# Small ribosomal subunit protein uS11: redesigning a two-helix minibinder one replacement at a time

The target is the small ribosomal subunit protein uS11.

Target sequence: MATVKKRKEKKSVYEGNVYIQATFNNTIVTVTDMKGNALSWASSGGLGFRGAKKSTPFAAQSVAETALQKAASYGLREVHVYVKGPGMGRENAIRSIGAMGLRVKSISDVTPIPHNGCRPRKTRRM

Starting binder sequence: SEEVEEELREFLASLAEFLAERRRIYERARRRGGLSELDRIWIEHLSRAFAQILREILERRAQ

Predicted complex (target, then binder):
């Protein structure tokens, strides 16, 4: 085991947050402790997916699995999931978290409502 | 190393997407009169995490 590892590790994180950004261009999963300090991250581009494949359900599953595998050394057991974006694989990414044996304590969808950006209070609309 | 340089390049692409989304969240909050609690948590925690990840990548790059 070459080495490394454990050097600063006695850090143990029982409960943390998982942030899934599922865009049309990429899927990014970031794992943090409850204070927002990073434990791990992965992206579909970083896993070698290219083009439209970066936002497929398979890519999203792979990204979530990779990020959580990297975070496993911290002892993570419970997570709060925050999901943003219209990407096609967000449900797959959420399900893979549970399949990896983590307890999902909450799921919050922070995806904005996609309008044309016109929400003017000055157009007359009424 | 080339592995770290590639990791940095992929991270910077992810960071750019986050920053663009953060700007859209702030623009939307201005029109709605405030930032929602979920958006606030999202911005605060991911900004902190991405800064830490960037610092760690740059430290490995310098070794």
């Amino acid at each position: 085991m070459a080495t490394v590892k454990k050097r600063k590790e006695k850090k143990s994180v029982y409960e943390g947050n998982v942030y899934i950004q599922a865009t049309f261009n990429n899927t990014i999963v970031t794992v943090t402790d409850m204070k927002g300090n990073a434990l791990s991250w992965a992206s579909s581009g970083g896993l070698g997916f290219r083009g439209a494949k970066k936002s497929t359900p398979f890519a999203a599953q792979s990204v979530a699995e990779t990020a959580l595998q990297k975070a496993a050394s911290y002892g993570l057991r419970e997570v709060h999931v925050y999901v943003k974006g219209p990407g096609m694989g967000r449900e797959n990414a959420i399900r893979s978290i549970g399949a990896m044996g983590l307890r999902v304590k909450s799921i919050s969808d922070v995806t904005p409502i996609p309008h044309n950006g016109c929400r003017p209070r000055k157009t007359r609309r009424m | 190393s080339e592995e770290v340089e590639e990791e940095l390049r992929e991270f910077l692409a992810s960071l750019a997407e986050f920053l663009a989304e953060r700007r859209r969240i702030y623009e939307r909050a201005r029109r709605r009169g405030g930032l929602s609690e979920l958006d606030r948590i999202w911005i605060e925690h991911l900004s902190r995490a991405f800064a830490q990840i960037l610092r760690e990548i740059l430290e490995r790059r310098a070794q």

Every structure and every outcome below was computed, not measured: the effect of each sequence change was read from how a structure prediction model rated the interface, and whether any of these designs really binds is unknown.

## E7→F with Q52→F

The first candidate changed two binder positions. E7, on the first helix, only grazed the target's W41. Q52, on the second helix, hydrogen-bonded to the target's N37 and to the backbone of its A38.

Binding of the target by this binder after E7→F and Q52→F was predicted to deteriorate sharply, so the template stayed as it was. F7 now rested on W41 and F52 on A38, but both of Q52's hydrogen bonds were gone, and the binder's own F11 lost its contact with W41. A phenyl ring cannot replace an amide's hydrogen bonds, which may be part of the cost, though the two replacements were not separated.

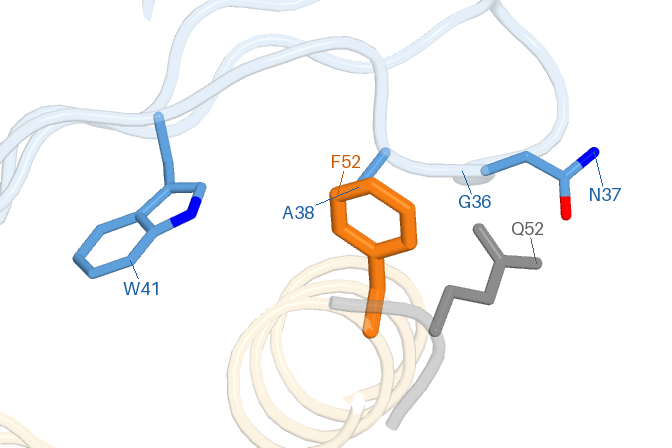
Close-up of Q52→F near the target's G36, N37, A38 and W41, with the old side chain in gray, the new one in orange and the target's residues in blue. Each close-up shows one of several predicted models, with close polar atoms joined by dashes; the discussion ignores those that don't recur across predictions.

## L38→S

L38 opens the binder's second helix. In the template it sat against the target's S108 and V110.

Against the target, the L38→S variant was predicted to perform worse than the template, which was kept. S38 made only slight contact with V110, and the one with S108 disappeared. Serine is smaller and more polar than leucine, so lost hydrophobic contact is a likely reason.

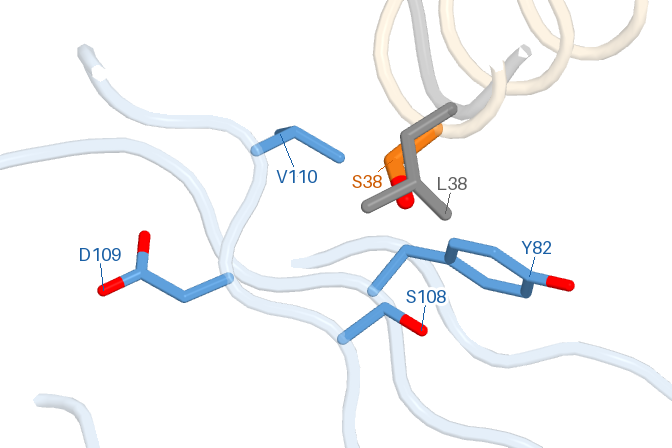
Close-up of L38→S near the target's Y82, S108, D109 and V110.

## R31→Q with F50→K

R31, late in the binder's first helix, had no steady contact with the target. F50, on the second helix, lay against the target's T30.

Here is the call for R31→Q with F50→K: predicted binding was flat, and the template was retained. Q31 was as idle as R31 had been. K50 gave up T30 but formed a hydrogen bond to the target's Q21. That new bond may have offset the lost aromatic contact, while small shifts elsewhere went both ways.

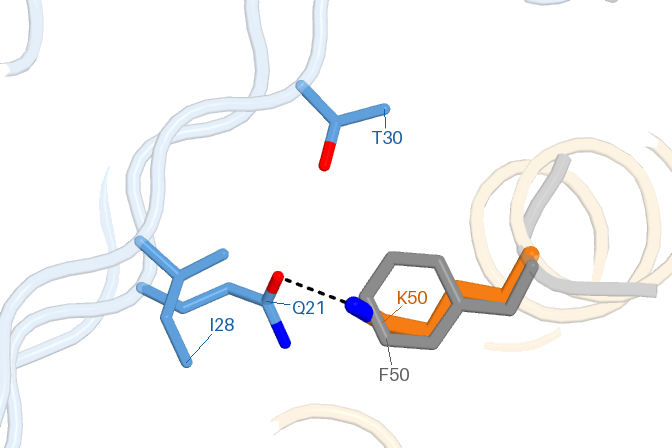
Close-up of F50→K near the target's Q21, I28 and T30.

## F11→M

F11, on the binder's first helix, placed its ring against the target's W41.

The predicted effect of F11→M on binding was negative, and the template did not change. M11 still touched W41, so the contact survived in name. Methionine has no ring, however, and a weaker match to the aromatic tryptophan is a plausible reason. Nearby, the binder's H45 also lost its hydrogen bond to the target's Y19.

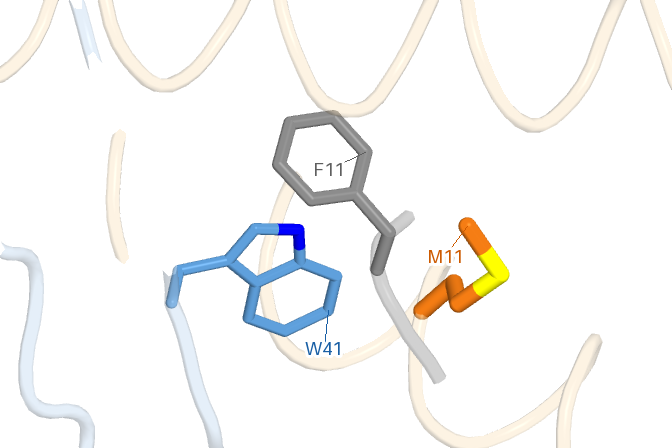
Close-up of F11→M beside the target's W41.

## H45→G with E56→D

H45, in the middle of the second helix, hydrogen-bonded to the target's Y19 and also touched K35 and G36. E56, near the binder's C-terminus, had no steady contact.

On the matter of H45→G with E56→D, predicted binding improved, and both replacements were carried into a new template. The contacts do not readily explain this: G45 barely met Y19, and D56 touched nothing. Three binder neighbors did gain contacts, L38 with the target's Y82, W42 with V83 and L46 with Q21. Removing a bulky side chain may have let them settle closer, but the pair was never split.

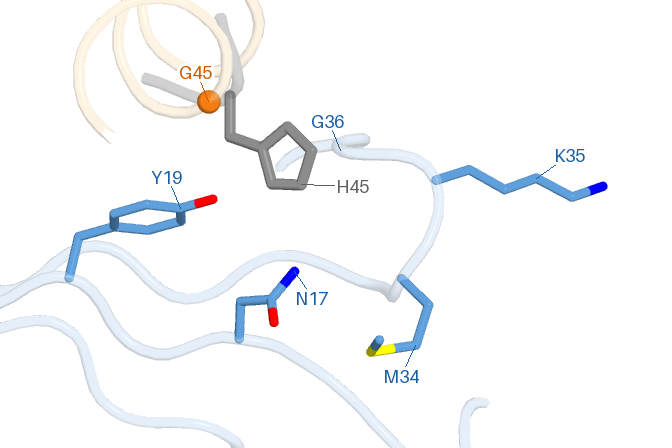
Close-up of H45→G near the target's N17, Y19, M34, K35 and G36.

## E21→N

E21, on the first helix, rested against the target's K84, a pairing of opposite charges.

Binding to the target after E21→N was, tentatively, predicted to be reduced, and the template from the previous step stood. N21 still reached K84. Asparagine is close to glutamate in character but carries no charge, so the lost attraction to lysine is the likely cause. The binder's W42 and L46 also gave up their recently gained contacts with V83 and Q21.

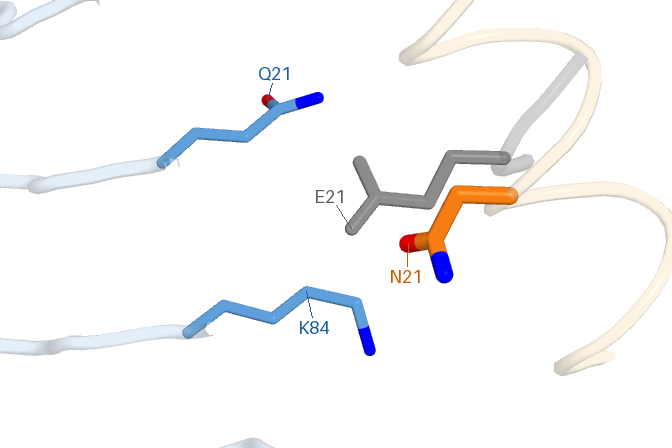
Close-up of E21→N near the target's Q21 and K84.

## S14→V

S14, on the binder's first helix, sat against the target's I28, a small polar side chain facing a greasy one.

Binding of the target by this binder after S14→V was predicted to improve, and V14 became part of the template. It kept the contact with I28, and the binder's E10 picked up contact with the target's W41 and a hydrogen bond to S43. Valine probably suits isoleucine better because both are hydrophobic.

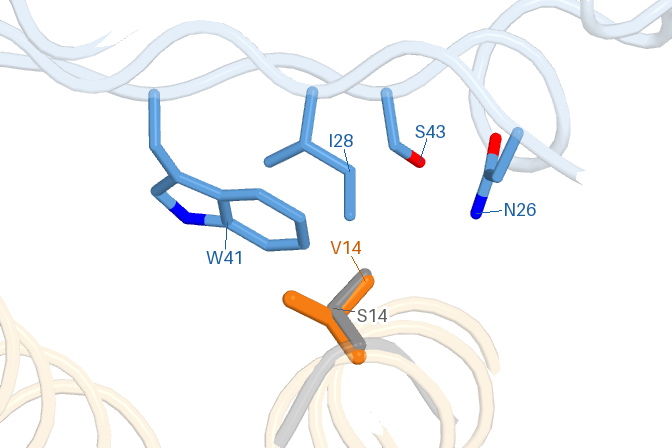
Close-up of S14→V near the target's N26, I28, W41 and S43.

## W42→E with F50→N

W42, on the second helix, had the broadest reach of any binder residue, touching the target's Y19, Q21, Y82, V83, K84 and V110. F50, two turns further along, lay against T30.

Against the target, the variant with W42→E and F50→N was predicted to perform far worse than the template, which was left alone. The model could not place either new side chain with confidence, so there are no new contacts to read. Swapping a large aromatic residue for a charged one probably cost much hydrophobic contact, but F50→N may have contributed.

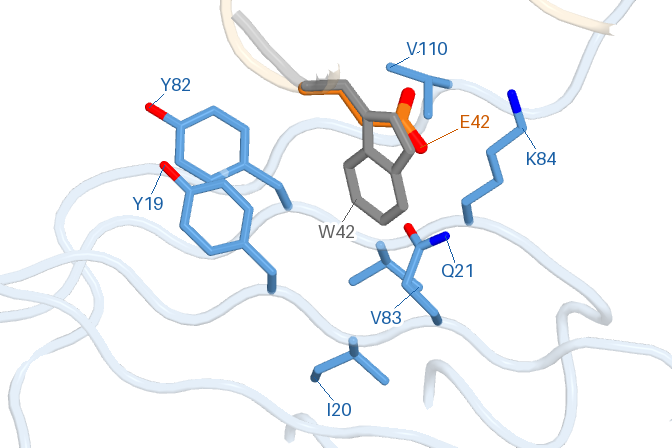
Close-up of W42→E near the target's Y19, I20, Q21, Y82, V83, K84 and V110.

## E7→I with A49→Q

E7 was still only brushing the target's W41. A49, on the second helix, lightly touched the target's T30, T32, G36 and A38.

Here is the call for E7→I with A49→Q: predicted binding was sharply down, and the template held. On paper the contacts grew: I7 reached W41, while Q49 touched Y19, T30, T32 and A38 and hydrogen-bonded to T30. Yet the binder's L46 lost its contacts with Q21 and T30. Crowding by the longer Q49 is one possible reason; this pair alone cannot settle it.

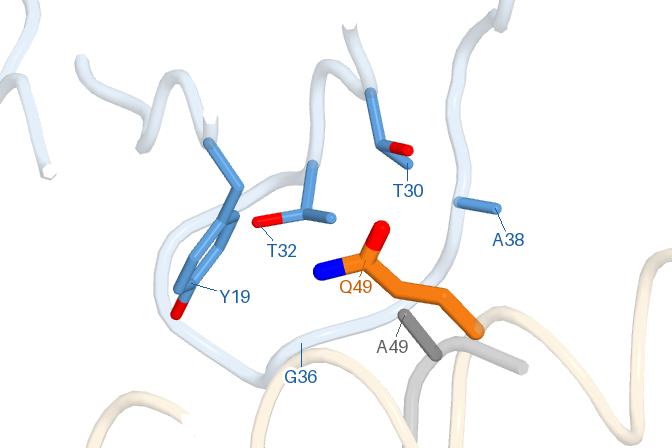
Close-up of A49→Q near the target's Y19, T30, T32, G36 and A38.

## I41→V

I41, near the start of the second helix, rested on the target's Y82.

The predicted effect of I41→V on binding was neutral, so the template was not updated. V41 kept the contact with Y82. The two side chains are both branched and hydrophobic, differing by a single carbon, which fits the lack of change.

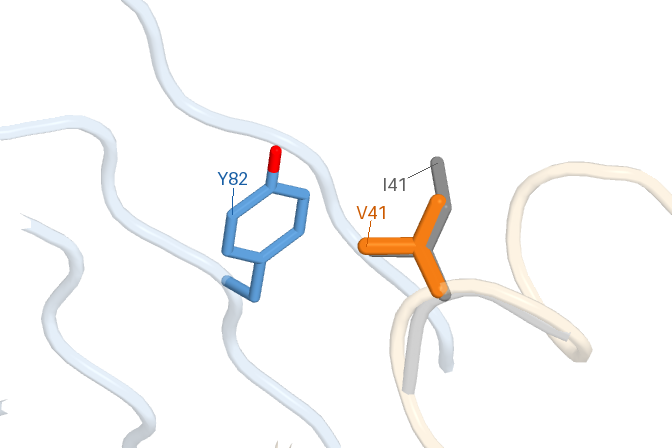
Close-up of I41→V beside the target's Y82.

## R28→P with R48→V

R28, on the first helix, sat close to the target's K84, where two positive charges face each other. R48, on the second helix, touched K35 and G36 and hydrogen-bonded to the backbone of K35.

On the matter of R28→P with R48→V, predicted binding suffered, and the template remained. P28 had no steady contact; V48 kept only G36 and lost the hydrogen bond. Proline tends to disrupt helices and valine cannot hydrogen-bond through its side chain, so either replacement could be responsible.

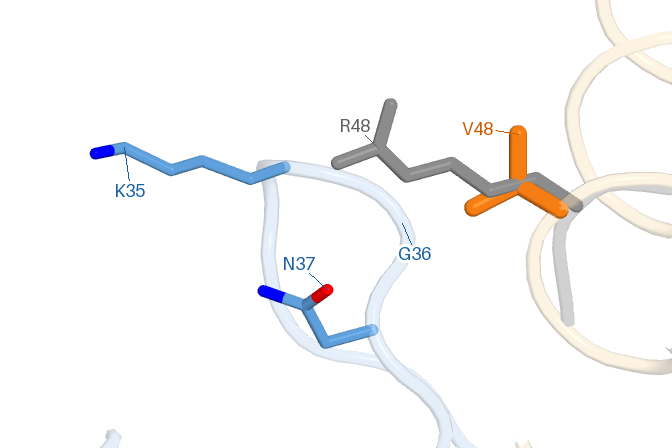
Close-up of R48→V near the target's K35, G36 and N37.

## A49→V

Here position 49 changed by itself, from the small alanine that skimmed the target's T30, T32, G36 and A38.

Binding to the target after A49→V was, tentatively, predicted to be much reduced, and the template kept its alanine. V49 made firmer contact with T32, G36 and A38, so more contact did not mean a better prediction. The likeliest reading is that there is little room here for a larger side chain.

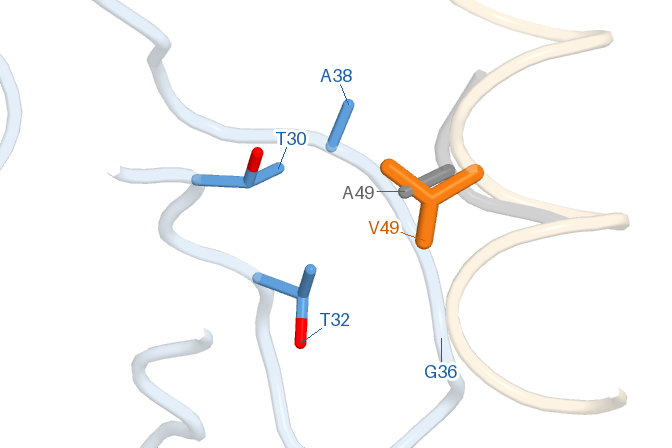
Close-up of A49→V near the target's T30, T32, G36 and A38.

## E7→M with I41→F

E7 grazed the target's W41, and I41 lay on Y82.

Binding of the target by this binder after E7→M and I41→F was predicted to deteriorate, and the template was unchanged. M7 touched W41 as lightly as before, while F41 held Y82 and added Y19. The contacts offer no clear explanation; the larger ring at 41 may fit less well, but the pair was tested only together.

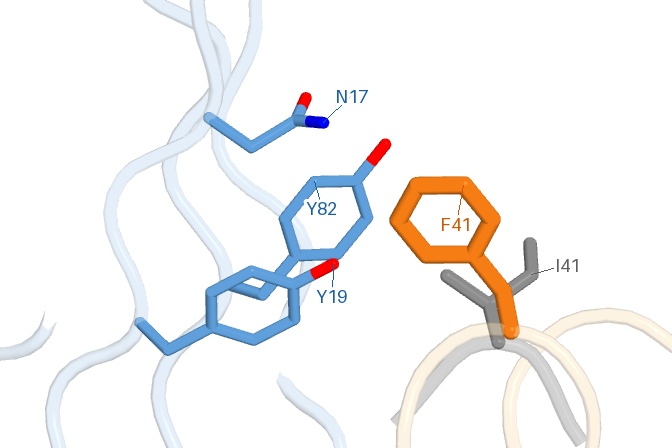
Close-up of I41→F near the target's N17, Y19 and Y82.

## I41→V with L46→F

I41→V returned, now joined by a change at L46, which touched the target's Y19, Q21 and T30 from the middle of the second helix.

Against the target, the variant with I41→V and L46→F was predicted to perform far worse than the template, which stayed in place. F46 kept Y19 but lost Q21 and T30, and V41 lost Y82. Since I41→V alone had been neutral, suspicion falls on L46→F or on the combination. Phenylalanine's bulky ring may not fit where leucine did.

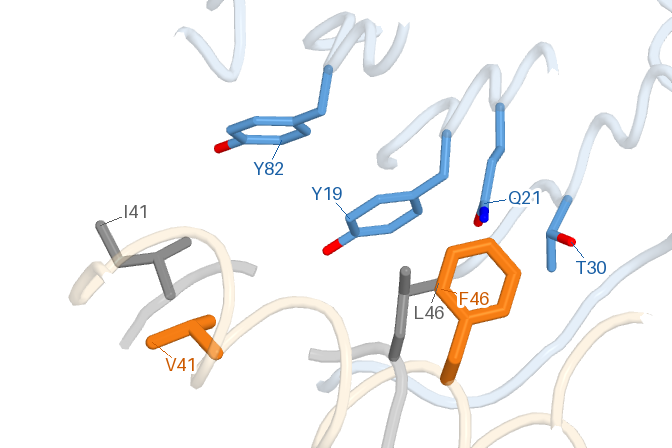
Close-up of L46→F and I41→V near the target's Y19, Q21, T30 and Y82.

## L46→T

The same leucine was then replaced alone, by a smaller, more polar residue.

Here is the call for L46→T: predicted binding was sharply down, and the template kept L46. T46 touched only Y19, with Q21 and T30 left uncovered. A new salt bridge between the binder's D39 and the target's K84 did not make up for it. Lost hydrophobic contact is the probable reason.

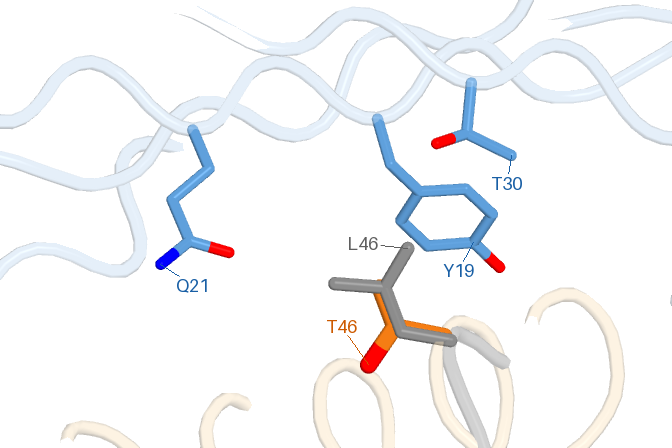
Close-up of L46→T near the target's Y19, Q21 and T30.

## V14→I with F18→L

V14 lay against the target's I28. F18, one turn along the first helix, barely reached Q21.

The predicted effect of V14→I with F18→L on binding was negative, and the template was preserved. Both new residues kept their predecessors' contacts, though the binder's F50 lost its contact with T30. The contacts hardly explain the drop, and neither replacement can be singled out.

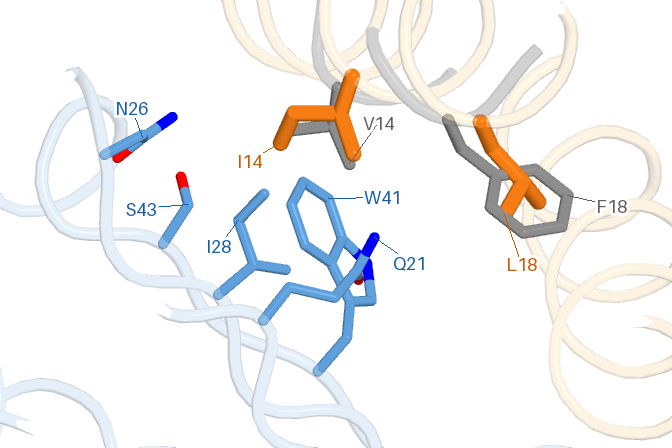
Close-up of V14→I and F18→L near the target's Q21, N26, I28, W41 and S43.

## L38→W with R48→K

L38 now touched the target's Y82, S108 and V110. R48 still contacted K35 and G36 and hydrogen-bonded to K35's backbone.

On the matter of L38→W with R48→K, predicted binding suffered, and the template was kept. W38 lost Y82, while K48 preserved the hydrogen bond but touched only G36. The wide tryptophan may sit poorly in leucine's place, though R48→K could share the blame.

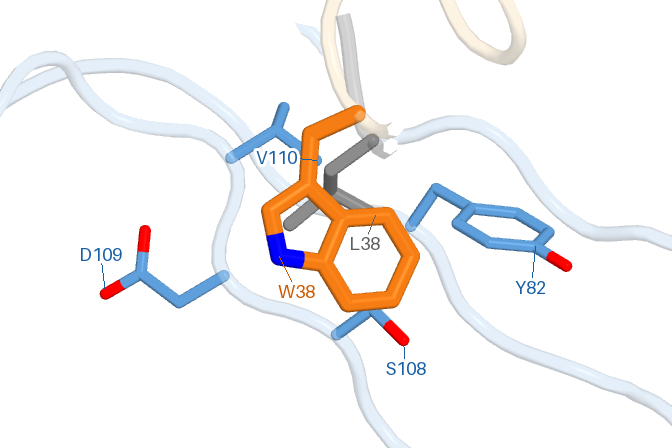
Close-up of L38→W near the target's Y82, S108, D109 and V110.

## E21→D with R48→N

E21 formed a salt bridge with the target's K84, and R48 held the backbone of K35.

Binding to the target after E21→D and R48→N was, tentatively, predicted to be unchanged, so the template went no further. D21 kept the salt bridge, and N48 hydrogen-bonded to the backbone of G36 instead. Keeping the negative charge at 21 probably helped to hold the prediction level.

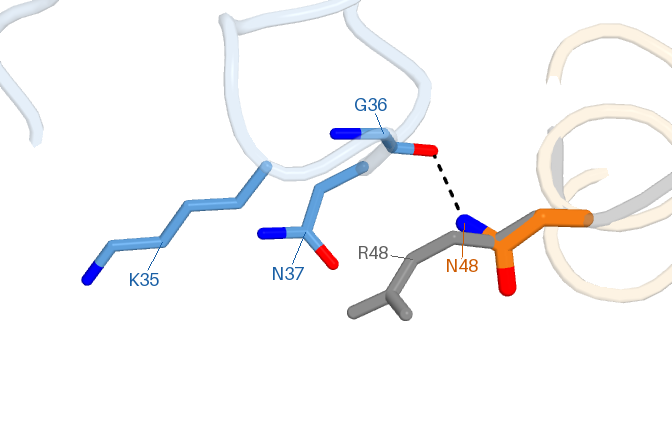
Close-up of R48→N near the target's K35, G36 and N37.

## The overall best

The best design carries H45→G, E56→D and S14→V, and is predicted to bind far better than the starting binder.

Final binder sequence: SEEVEEELREFLAVLAEFLAERRRIYERARRRGGLSELDRIWIEGLSRAFAQILRDILERRAQ

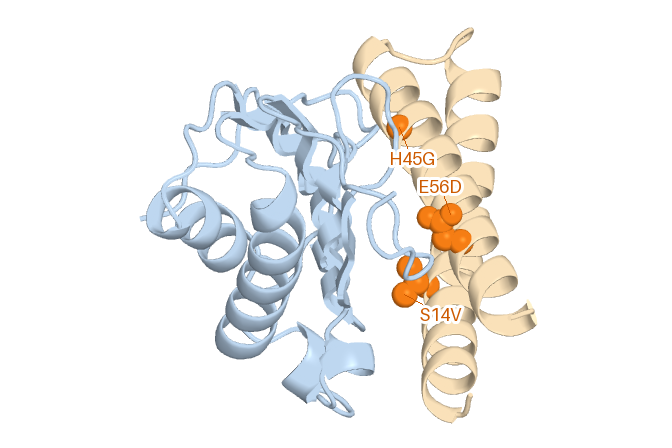
The whole final complex, with the target in pale blue, the binder in pale orange and the side chains that differ from the start as orange spheres.

## What this target wants from a binder

The predictions favor a mostly hydrophobic second helix. Leucine at 46 has the clearest support: threonine alone was far worse, and phenylalanine, paired with a neutral change, was too. Leucine at 38 also looks best, since serine was worse alone and tryptophan worse in company. W42 covers the most target surface, but its one replacement came with another. Position 41 accepts isoleucine or valine against Y82.

Size matters as much as greasiness. Position 49 favors alanine: valine alone was far worse despite added contact. Glycine at 45 arrived in an improved pair, so its own share is unknown.

On the first helix, the predictions favor an aromatic ring at 11 facing W41, valine over serine at 14 facing I28, and a negative charge at 21 facing K84. Aspartate appeared to serve there as well as glutamate, while neutral asparagine did not.

Toward the target's loop at K35 to A38, hydrogen-bonding side chains at 48 and 52 seem sensible, though every replacement there was tested in a pair. The things to avoid are polar residues in the leucine positions, extra bulk at 49, and judging a change by its number of contacts alone.